User: The target is a tetratricopeptide repeat protein with two repeats, from Orientia tsutsugamushi.

Target sequence: MYAFYSLLSIFSLILNWRYYNKGICLSKLEQYKEAIESFDLAIKYKPNHANAYCNKGVCLYKLGQHQEVIVNFDLAIKYDPNNGTLYKLINILRQEIAGIKK

Starting minibinder: ERSRRRRERRLRELDEEVKKIDASSSSSGSSGDSRAFLYMLLKFVRELIEQNLASDEEREERRRRLQ

Backbone model:
Amino acid sequence: MYAFYSLLSIFSLILNWRYYNKGICLSKLEQYKEAIESFDLAIKYKPNHANAYCNKGVCLYKLGQHQEVIVNFDLAIKYDPNNGTLYKLINILRQEIAGIKK
Amino acid sequence: ERSRRRRERRLRELDEEVKKIDASSSSSGSSGDSRAFLYMLLKFVRELIEQNLASDEEREERRRRLQ
Repeated sequence: MYAFYSLLSIFSLILNWRYYNKGICLSKLEQYKEAIESFDLAIKYKPNHANAYCNKGVCLYKLGQHQEVIVNFDLAIKYDPNNGTLYKLINILRQEIAGIKK
Repeated sequence: ERSRRRRERRLRELDEEVKKIDASSSSSGSSGDSRAFLYMLLKFVRELIEQNLASDEEREERRRRLQ
């Protein structure tokens, strides 16, 4: 029974890693819609993957969907709460996004 | 002008965060992926601020020509 649970955990980590890296590659190709789909799959297999939420937020910003950007940045902070640099960077992004709304 | 000074302050704050990331380079282990991610996010934030600075300069110049 324990070997079965360990194997499932390994598969989830592998799938999360593959979909996360696919999302990164798609984002570099400026295929932001497809990148978001890949990040969503990564999140499916690791729901607390802070970097996936943050990269999804960047892709949403590139698509002009600014309302959803903040939700994903908040999730990134939630799942990496001891990262003061991340918190500061996201706080700056919030202020810049708020300034652009007009 | 206040917008420009605020954004220039934010650029300086980003430079300080880069120094913090560099200073933590002696703390090894799994932090390598986290640092690469933070540098990428920093680059994105800097590009956004720089785009907004350029936009502010265009609006100010357009305003000066009209006035």

Reply: However plausible they look, all structures and binding effects here are computed, not measured.

User: The first candidate is L38->I + L42->A. In the binder's second helix, L38 rests on the target's T85 and L86, and L42 on its L89. What happens?

Reply: The pair is predicted to be tolerated, with no gain, so the starting design remains the parent sequence. I38 keeps L86 but loses T85, and A42 still reaches L89. Neither position seems to need leucine specifically.

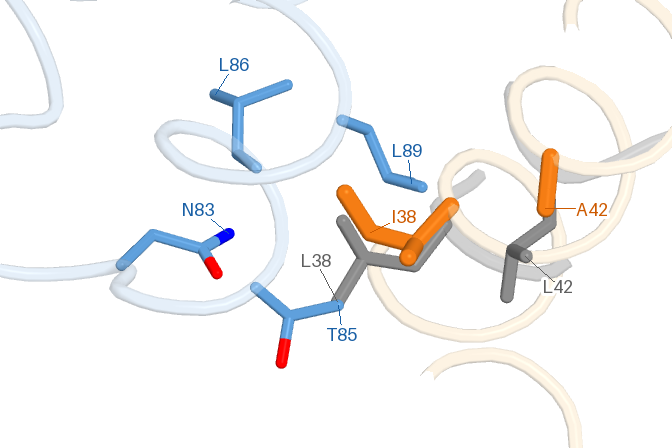
L38->I + L42->A beside target T85, L86 and L89, with old side chains gray, new ones orange and target residues blue. Only one of the repeated predictions is pictured each time, with dashes for its possible hydrogen bonds; the discussion ignores those that don't recur across predictions.

User: What about E13->D, in the first helix? E13 only grazes the target's K88 and I92.

Reply: Predicted affinity is essentially unchanged, and the swap is set aside. The shorter D13 brushes only I92, and such marginal contacts probably contribute little.

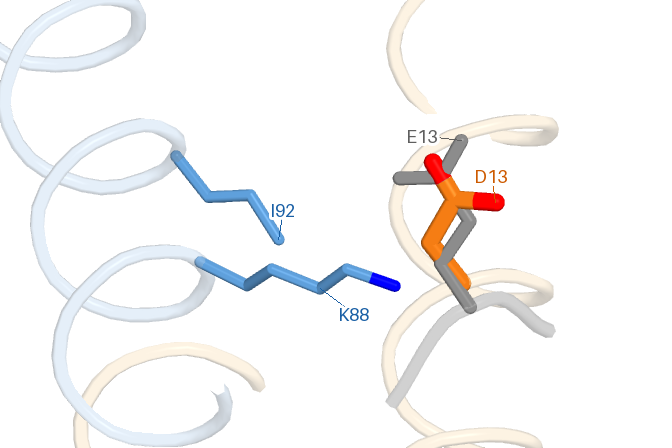
E13->D near target K88 and I92.

User: Next is F37->H + V45->W + I49->D + N52->H. On the target, F37 covers N51, C54 and N55, V45 meets I92 and L93, I49 touches E96, and N52 hydrogen-bonds to E96.

Reply: This candidate is far less likely to bind, by the model, and is dropped. No reliable bound structure emerges. Tryptophan may crowd the interface and aspartate may repel E96, but the swaps cannot be judged separately.

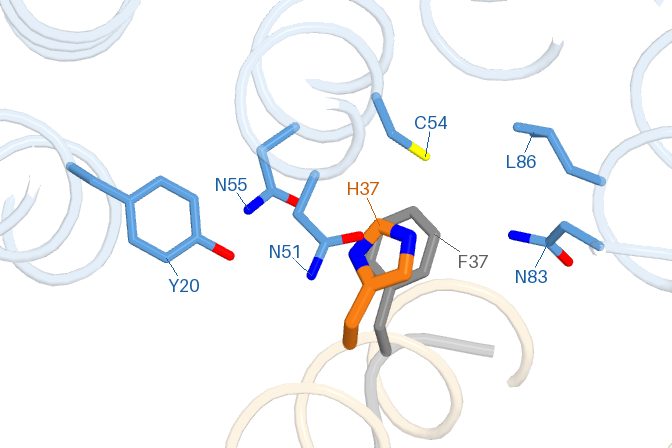
F37->H with target N51, C54 and N55.

User: And E17->L? E17 lies against the target's T85 and K88, with a hydrogen bond to the former and a salt bridge to the latter.

Reply: Predicted affinity increases, and this becomes the parent sequence. L17 gives up those polar bonds but stays against T85 and K88 and also reaches L89. Burying nonpolar surface here probably outweighs an exposed salt bridge.

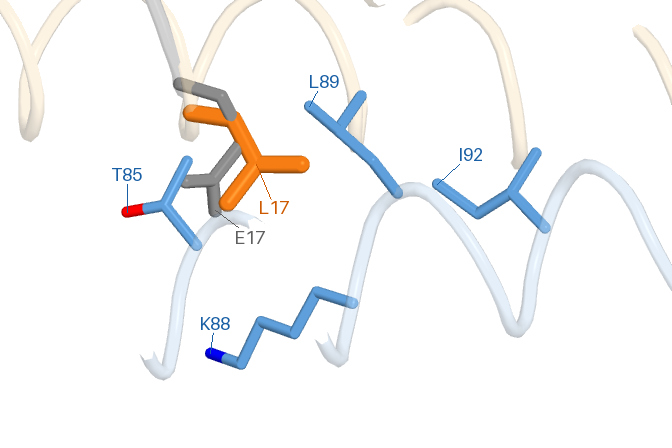
E17->L among target T85, K88, L89 and I92.

User: How does L48->F fare? L48 currently leans on the target's Y61.

Reply: It is predicted to impair binding, so leucine stays. F48 keeps Y61 and adds L93, E96, I97 and I100. The wider contact does not explain the loss, though the rigid ring may fit awkwardly.

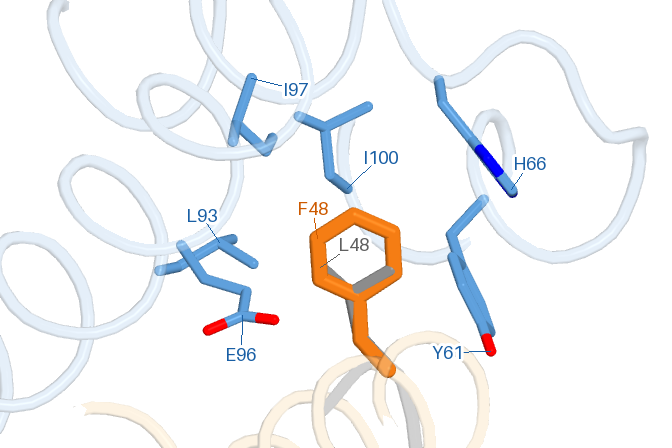
L48->F near target Y61, L93, E96, I97 and I100, with the old binder laid onto the new pose.

User: Consider F37->G + F44->M + N52->R. F37 sits on the target's N51 and C54, and F44 on V58, Y61 and L93. N52 bonds to E96 and touches I100.

Reply: Together they are predicted to be damaging, and are discarded. G37 barely reaches the target, M44 keeps the old neighbors and adds K62, and R52 bonds to the backbone of E96 and G99. Losing the aromatic rings could be costly, as could putting a flexible glycine in a helix.

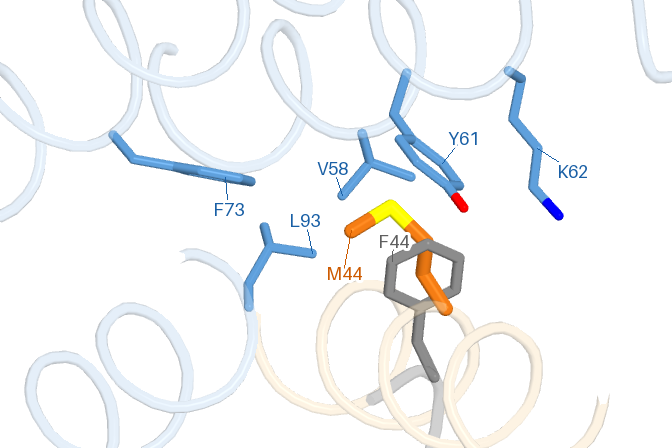
F44->M with target V58, Y61, K62 and L93.

User: What of L17->V + F37->L + L38->I? On the target, L17 contacts T85, K88 and L89, F37 contacts N51 and C54, and L38 contacts N83, T85 and L86.

Reply: Predicted affinity decreases, and the parent sequence stands. The model cannot place this binder with confidence. Since I38 appeared in a tolerated pair, the smaller side chains at 17 and 37 are the likelier suspects.

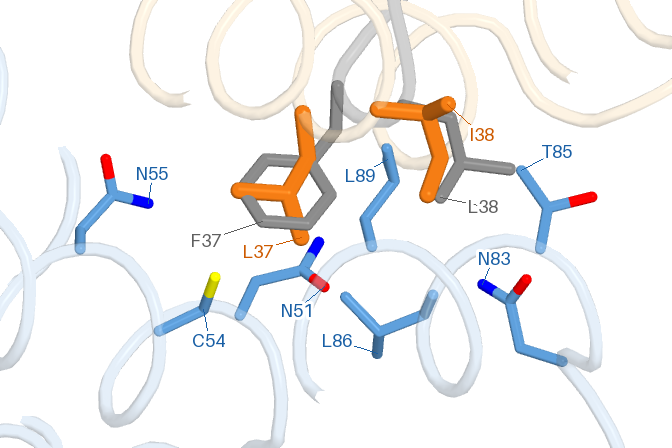
L38->I + F37->L near target N51, C54, T85 and L86.

User: Now S34->Q, in the second helix. S34 just skims the target's N83.

Reply: The swap is predicted to be advantageous and is carried forward. Q34 hydrogen-bonds to the target's N51, while the binder's F37 gains contact with L86. Glutamine's longer reach probably helps secure this end of the helix.

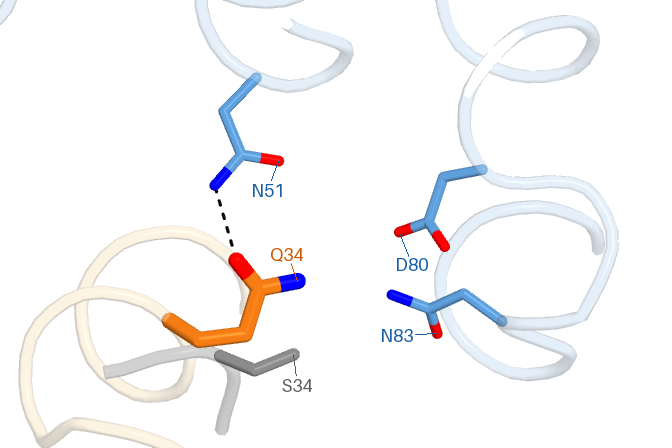
S34->Q near target N51, D80 and N83.

User: The next candidate is L41->F + F44->L + L48->K. L41 touches the target's C54 and L89, F44 its V58, Y61, K62 and L93, and L48 its Y61 and E96.

Reply: By the model, it is less likely to bind, so none of these is kept. F41 extends to F73, L86, I90 and L93, but L44 loses V58, and K48 brings a charge beside L93. The binder's F37 also slips off N51 and L86, suggesting that the new shapes disturb the helix's seating.

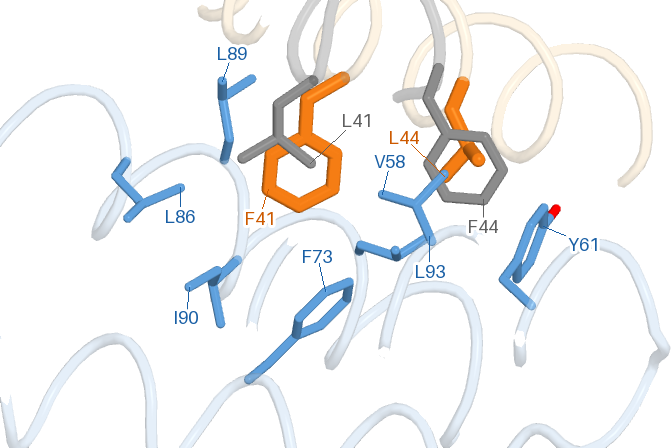
L41->F + F44->L among target V58, Y61, F73, L89 and L93.

User: What does F44->V do alone? F44 spans the target's V58, Y61, K62 and L93.

Reply: Predicted affinity decreases sharply, and F44 is retained. V44 reaches only Y61. This patch seems to need a broad ring, which fits the declines in the candidates carrying methionine or leucine here.

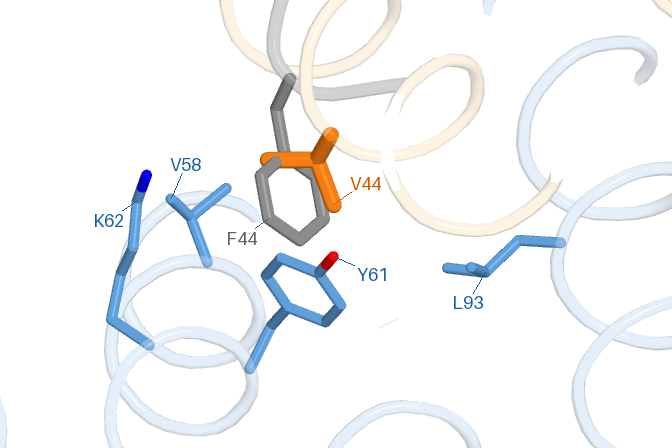
F44->V facing target V58, Y61, K62 and L93.

User: And L42->K + L48->P? L42 rests on the target's L89, and L48 on Y61 and E96.

Reply: The pair is predicted to be severely damaging and is rejected. The bound arrangement is too uncertain to read. Proline probably disrupts the helix, and lysine may be unwelcome beside L89.

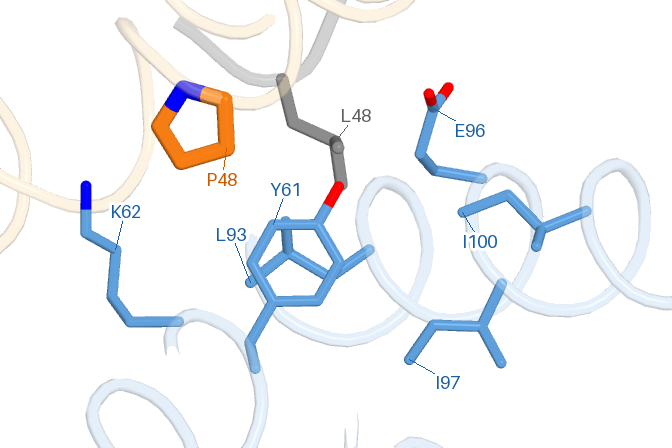
L48->P near target Y61, L93 and E96.

User: What about F37->H by itself? F37 now meets the target's N51, C54, N55 and L86.

Reply: It is predicted to be tolerated but brings no advantage, so F37 stays. H37 holds on to N51 and C54 and hydrogen-bonds to N51, perhaps offsetting the loss of N55 and L86. Histidine alone is therefore unlikely to explain the earlier four-swap result.

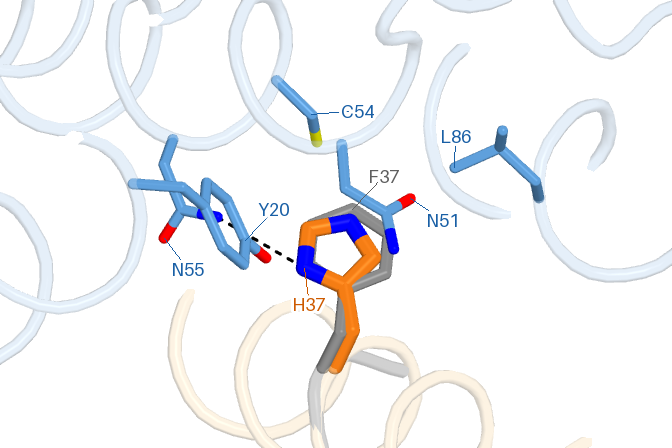
F37->H beside target N51, C54, N55 and L86.

User: How about V45->Y? V45 sits against the target's I92 and L93.

Reply: This is predicted to impair binding greatly, and is not adopted. No dependable complex is obtained. With the earlier tryptophan candidate, it suggests that there is no room for a large ring here.

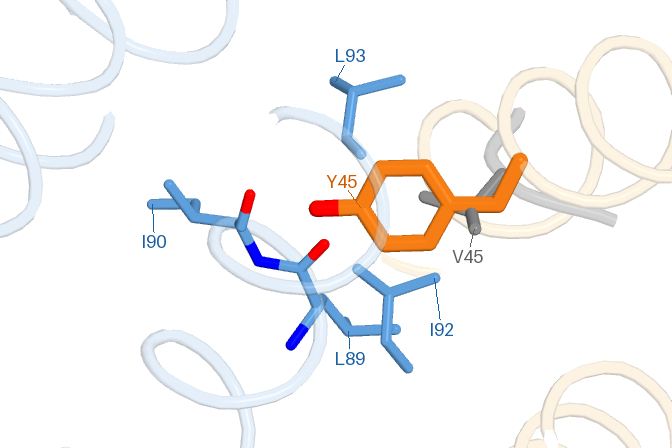
V45->Y by target L89, I92 and L93.

User: Next comes R10->H + I49->T. R10 touches the target's I92, hydrogen-bonds to Q95 and forms a salt bridge with E96. I49 also touches E96.

Reply: The candidate is more likely to bind, by the model, and becomes the parent sequence. H10 lies against I92, Q95 and E96, hydrogen-bonding to the last two, and T49 stays on E96. The binder's N52 gains a bond to that residue's backbone. Compact polar side chains may suit this edge, though neither swap is isolated.

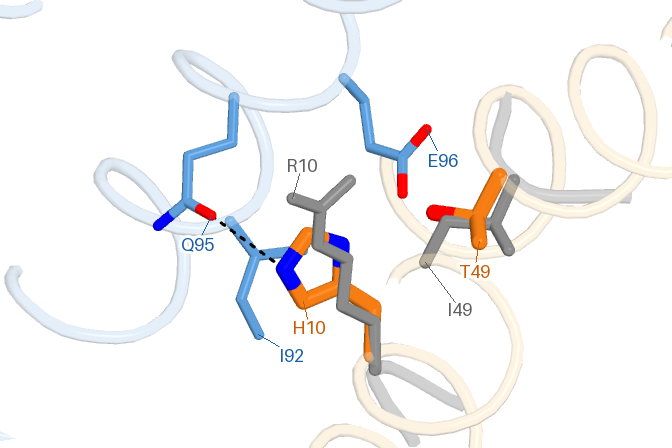
R10->H + I49->T with target I92, Q95 and E96.

User: What follows from K20->E + L42->V + Q51->R + S55->A? K20 is near the target's similarly charged K88, and L42 touches L89. The binder's Q51 and S55 have no lasting contacts.

Reply: The set is predicted to improve binding, and all of it is kept. E20 forms a salt bridge with K88 and a hydrogen bond to T85. V42 keeps L89, A55 stays clear, and R51 approaches the target's positive K62. Turning repulsion into attraction at K88 is a plausible cause, but the credit cannot be divided.

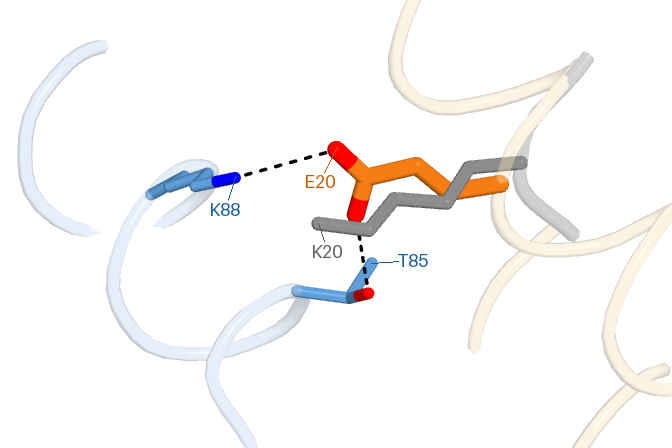
K20->E beside target T85 and K88.

User: Then S25->A + M40->D + V45->A? S25 has no stable partner, M40 grazes the target's N55, and V45 meets its I92 and L93.

Reply: Predicted affinity increases, making this the parent sequence. A25 remains free, D40 just reaches K28, and A45 touches only L93. The binder's L38 regains L86, and L41 picks up C54 and L93. A smaller residue at 45 may let the helix settle closer, although the other swaps could contribute.

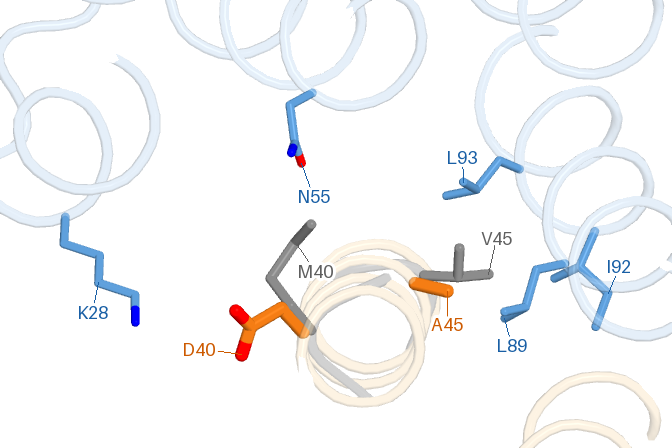
V45->A + M40->D near target K28, N55, I92 and L93.

User: What about R7->Y + S26->A + E58->R? R7 forms a salt bridge with the target's E96, while the binder's S26 and E58 make no regular contact.

Reply: The model finds it about as likely to bind, so the parent sequence is unchanged. Y7 leans on E96, and A26 and R58 stay clear. The binder's D40 gains a salt bridge to K28, while its R51 loses a hydrogen bond to Y61. These changes may cancel out.

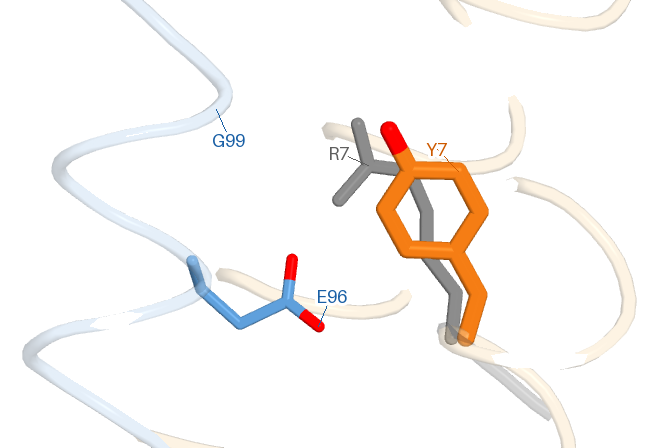
R7->Y near target E96 and G99.

User: And S24->Q? S24, in the first helix, has no consistent target contact.

Reply: The swap is predicted to be neutral and is left out. Q24 hydrogen-bonds to the target's T85, but the binder's R51 again loses its bond to Y61. An exposed bond competes with water and may add little.

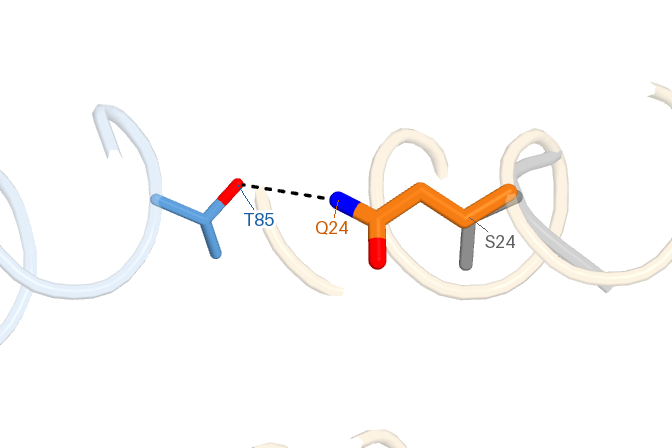
S24->Q beside target T85.

User: What about S24->Q + G29->A? Neither S24 nor the loop residue G29 steadily touches the target.

Reply: Predicted affinity again holds level, and the pair is not kept. Q24 bonds to T85 and R51 loses its bond to Y61 as before. A29 finds no partner and appears to add nothing.

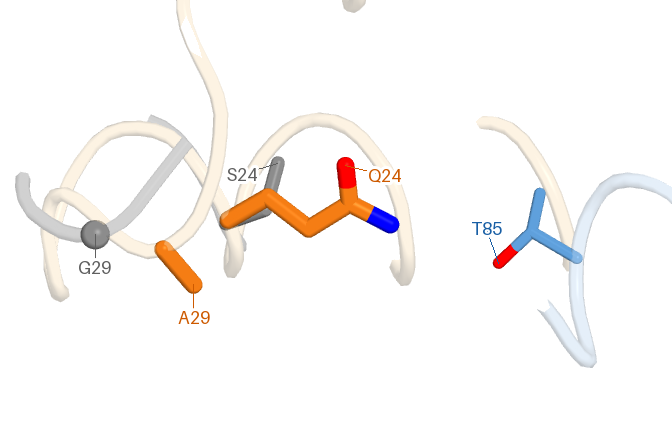
S24->Q + G29->A with target T85.

User: Which design comes out best, and what does this target want?

Reply: The best is the parent sequence established by S25->A + M40->D + V45->A. By the model, it is far more likely to bind than the start, and its interface is confidently predicted.

Best sequence: ERSRRRRERHLRELDELVKEIDASASSSGSSGDQRAFLYDLVKFARELTERNLAADEEREERRRRLQ

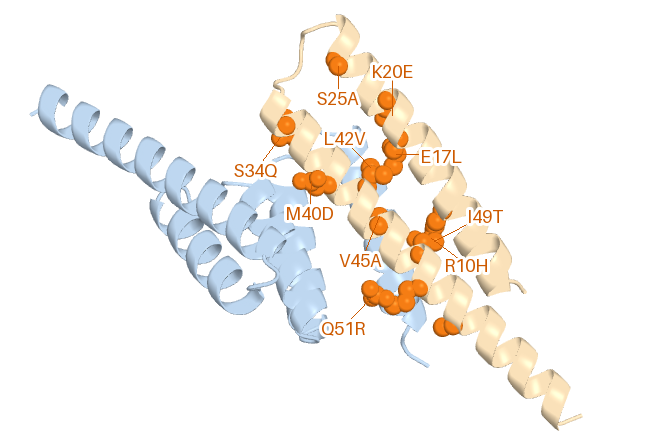
The final complex, with the target pale blue, the binder pale orange and side chains that differ from the start as orange spheres.

The predictions favor a nonpolar core on the binder's second helix. F44 covers the target's V58, Y61, K62 and L93, with leucines at 38, 41 and 48 alongside. Position 37 suits a ring, phenylalanine or histidine, over the target's N51 and C54. Position 42 accepts smaller nonpolar residues, and 45 is best kept small. From the first helix, L17 adds cover over T85, K88 and L89.

Around that core, they favor matched polar partners: Q34 for the target's N51, E20 for T85 and K88, and H10, T49 and N52 around E96, though only Q34 is shown to help on its own. They argue against large rings at 45, shrinking F44, phenylalanine at 48, and probably proline in the contact helix or a positive charge facing K88. Extra contacts alone do not ensure higher predicted affinity.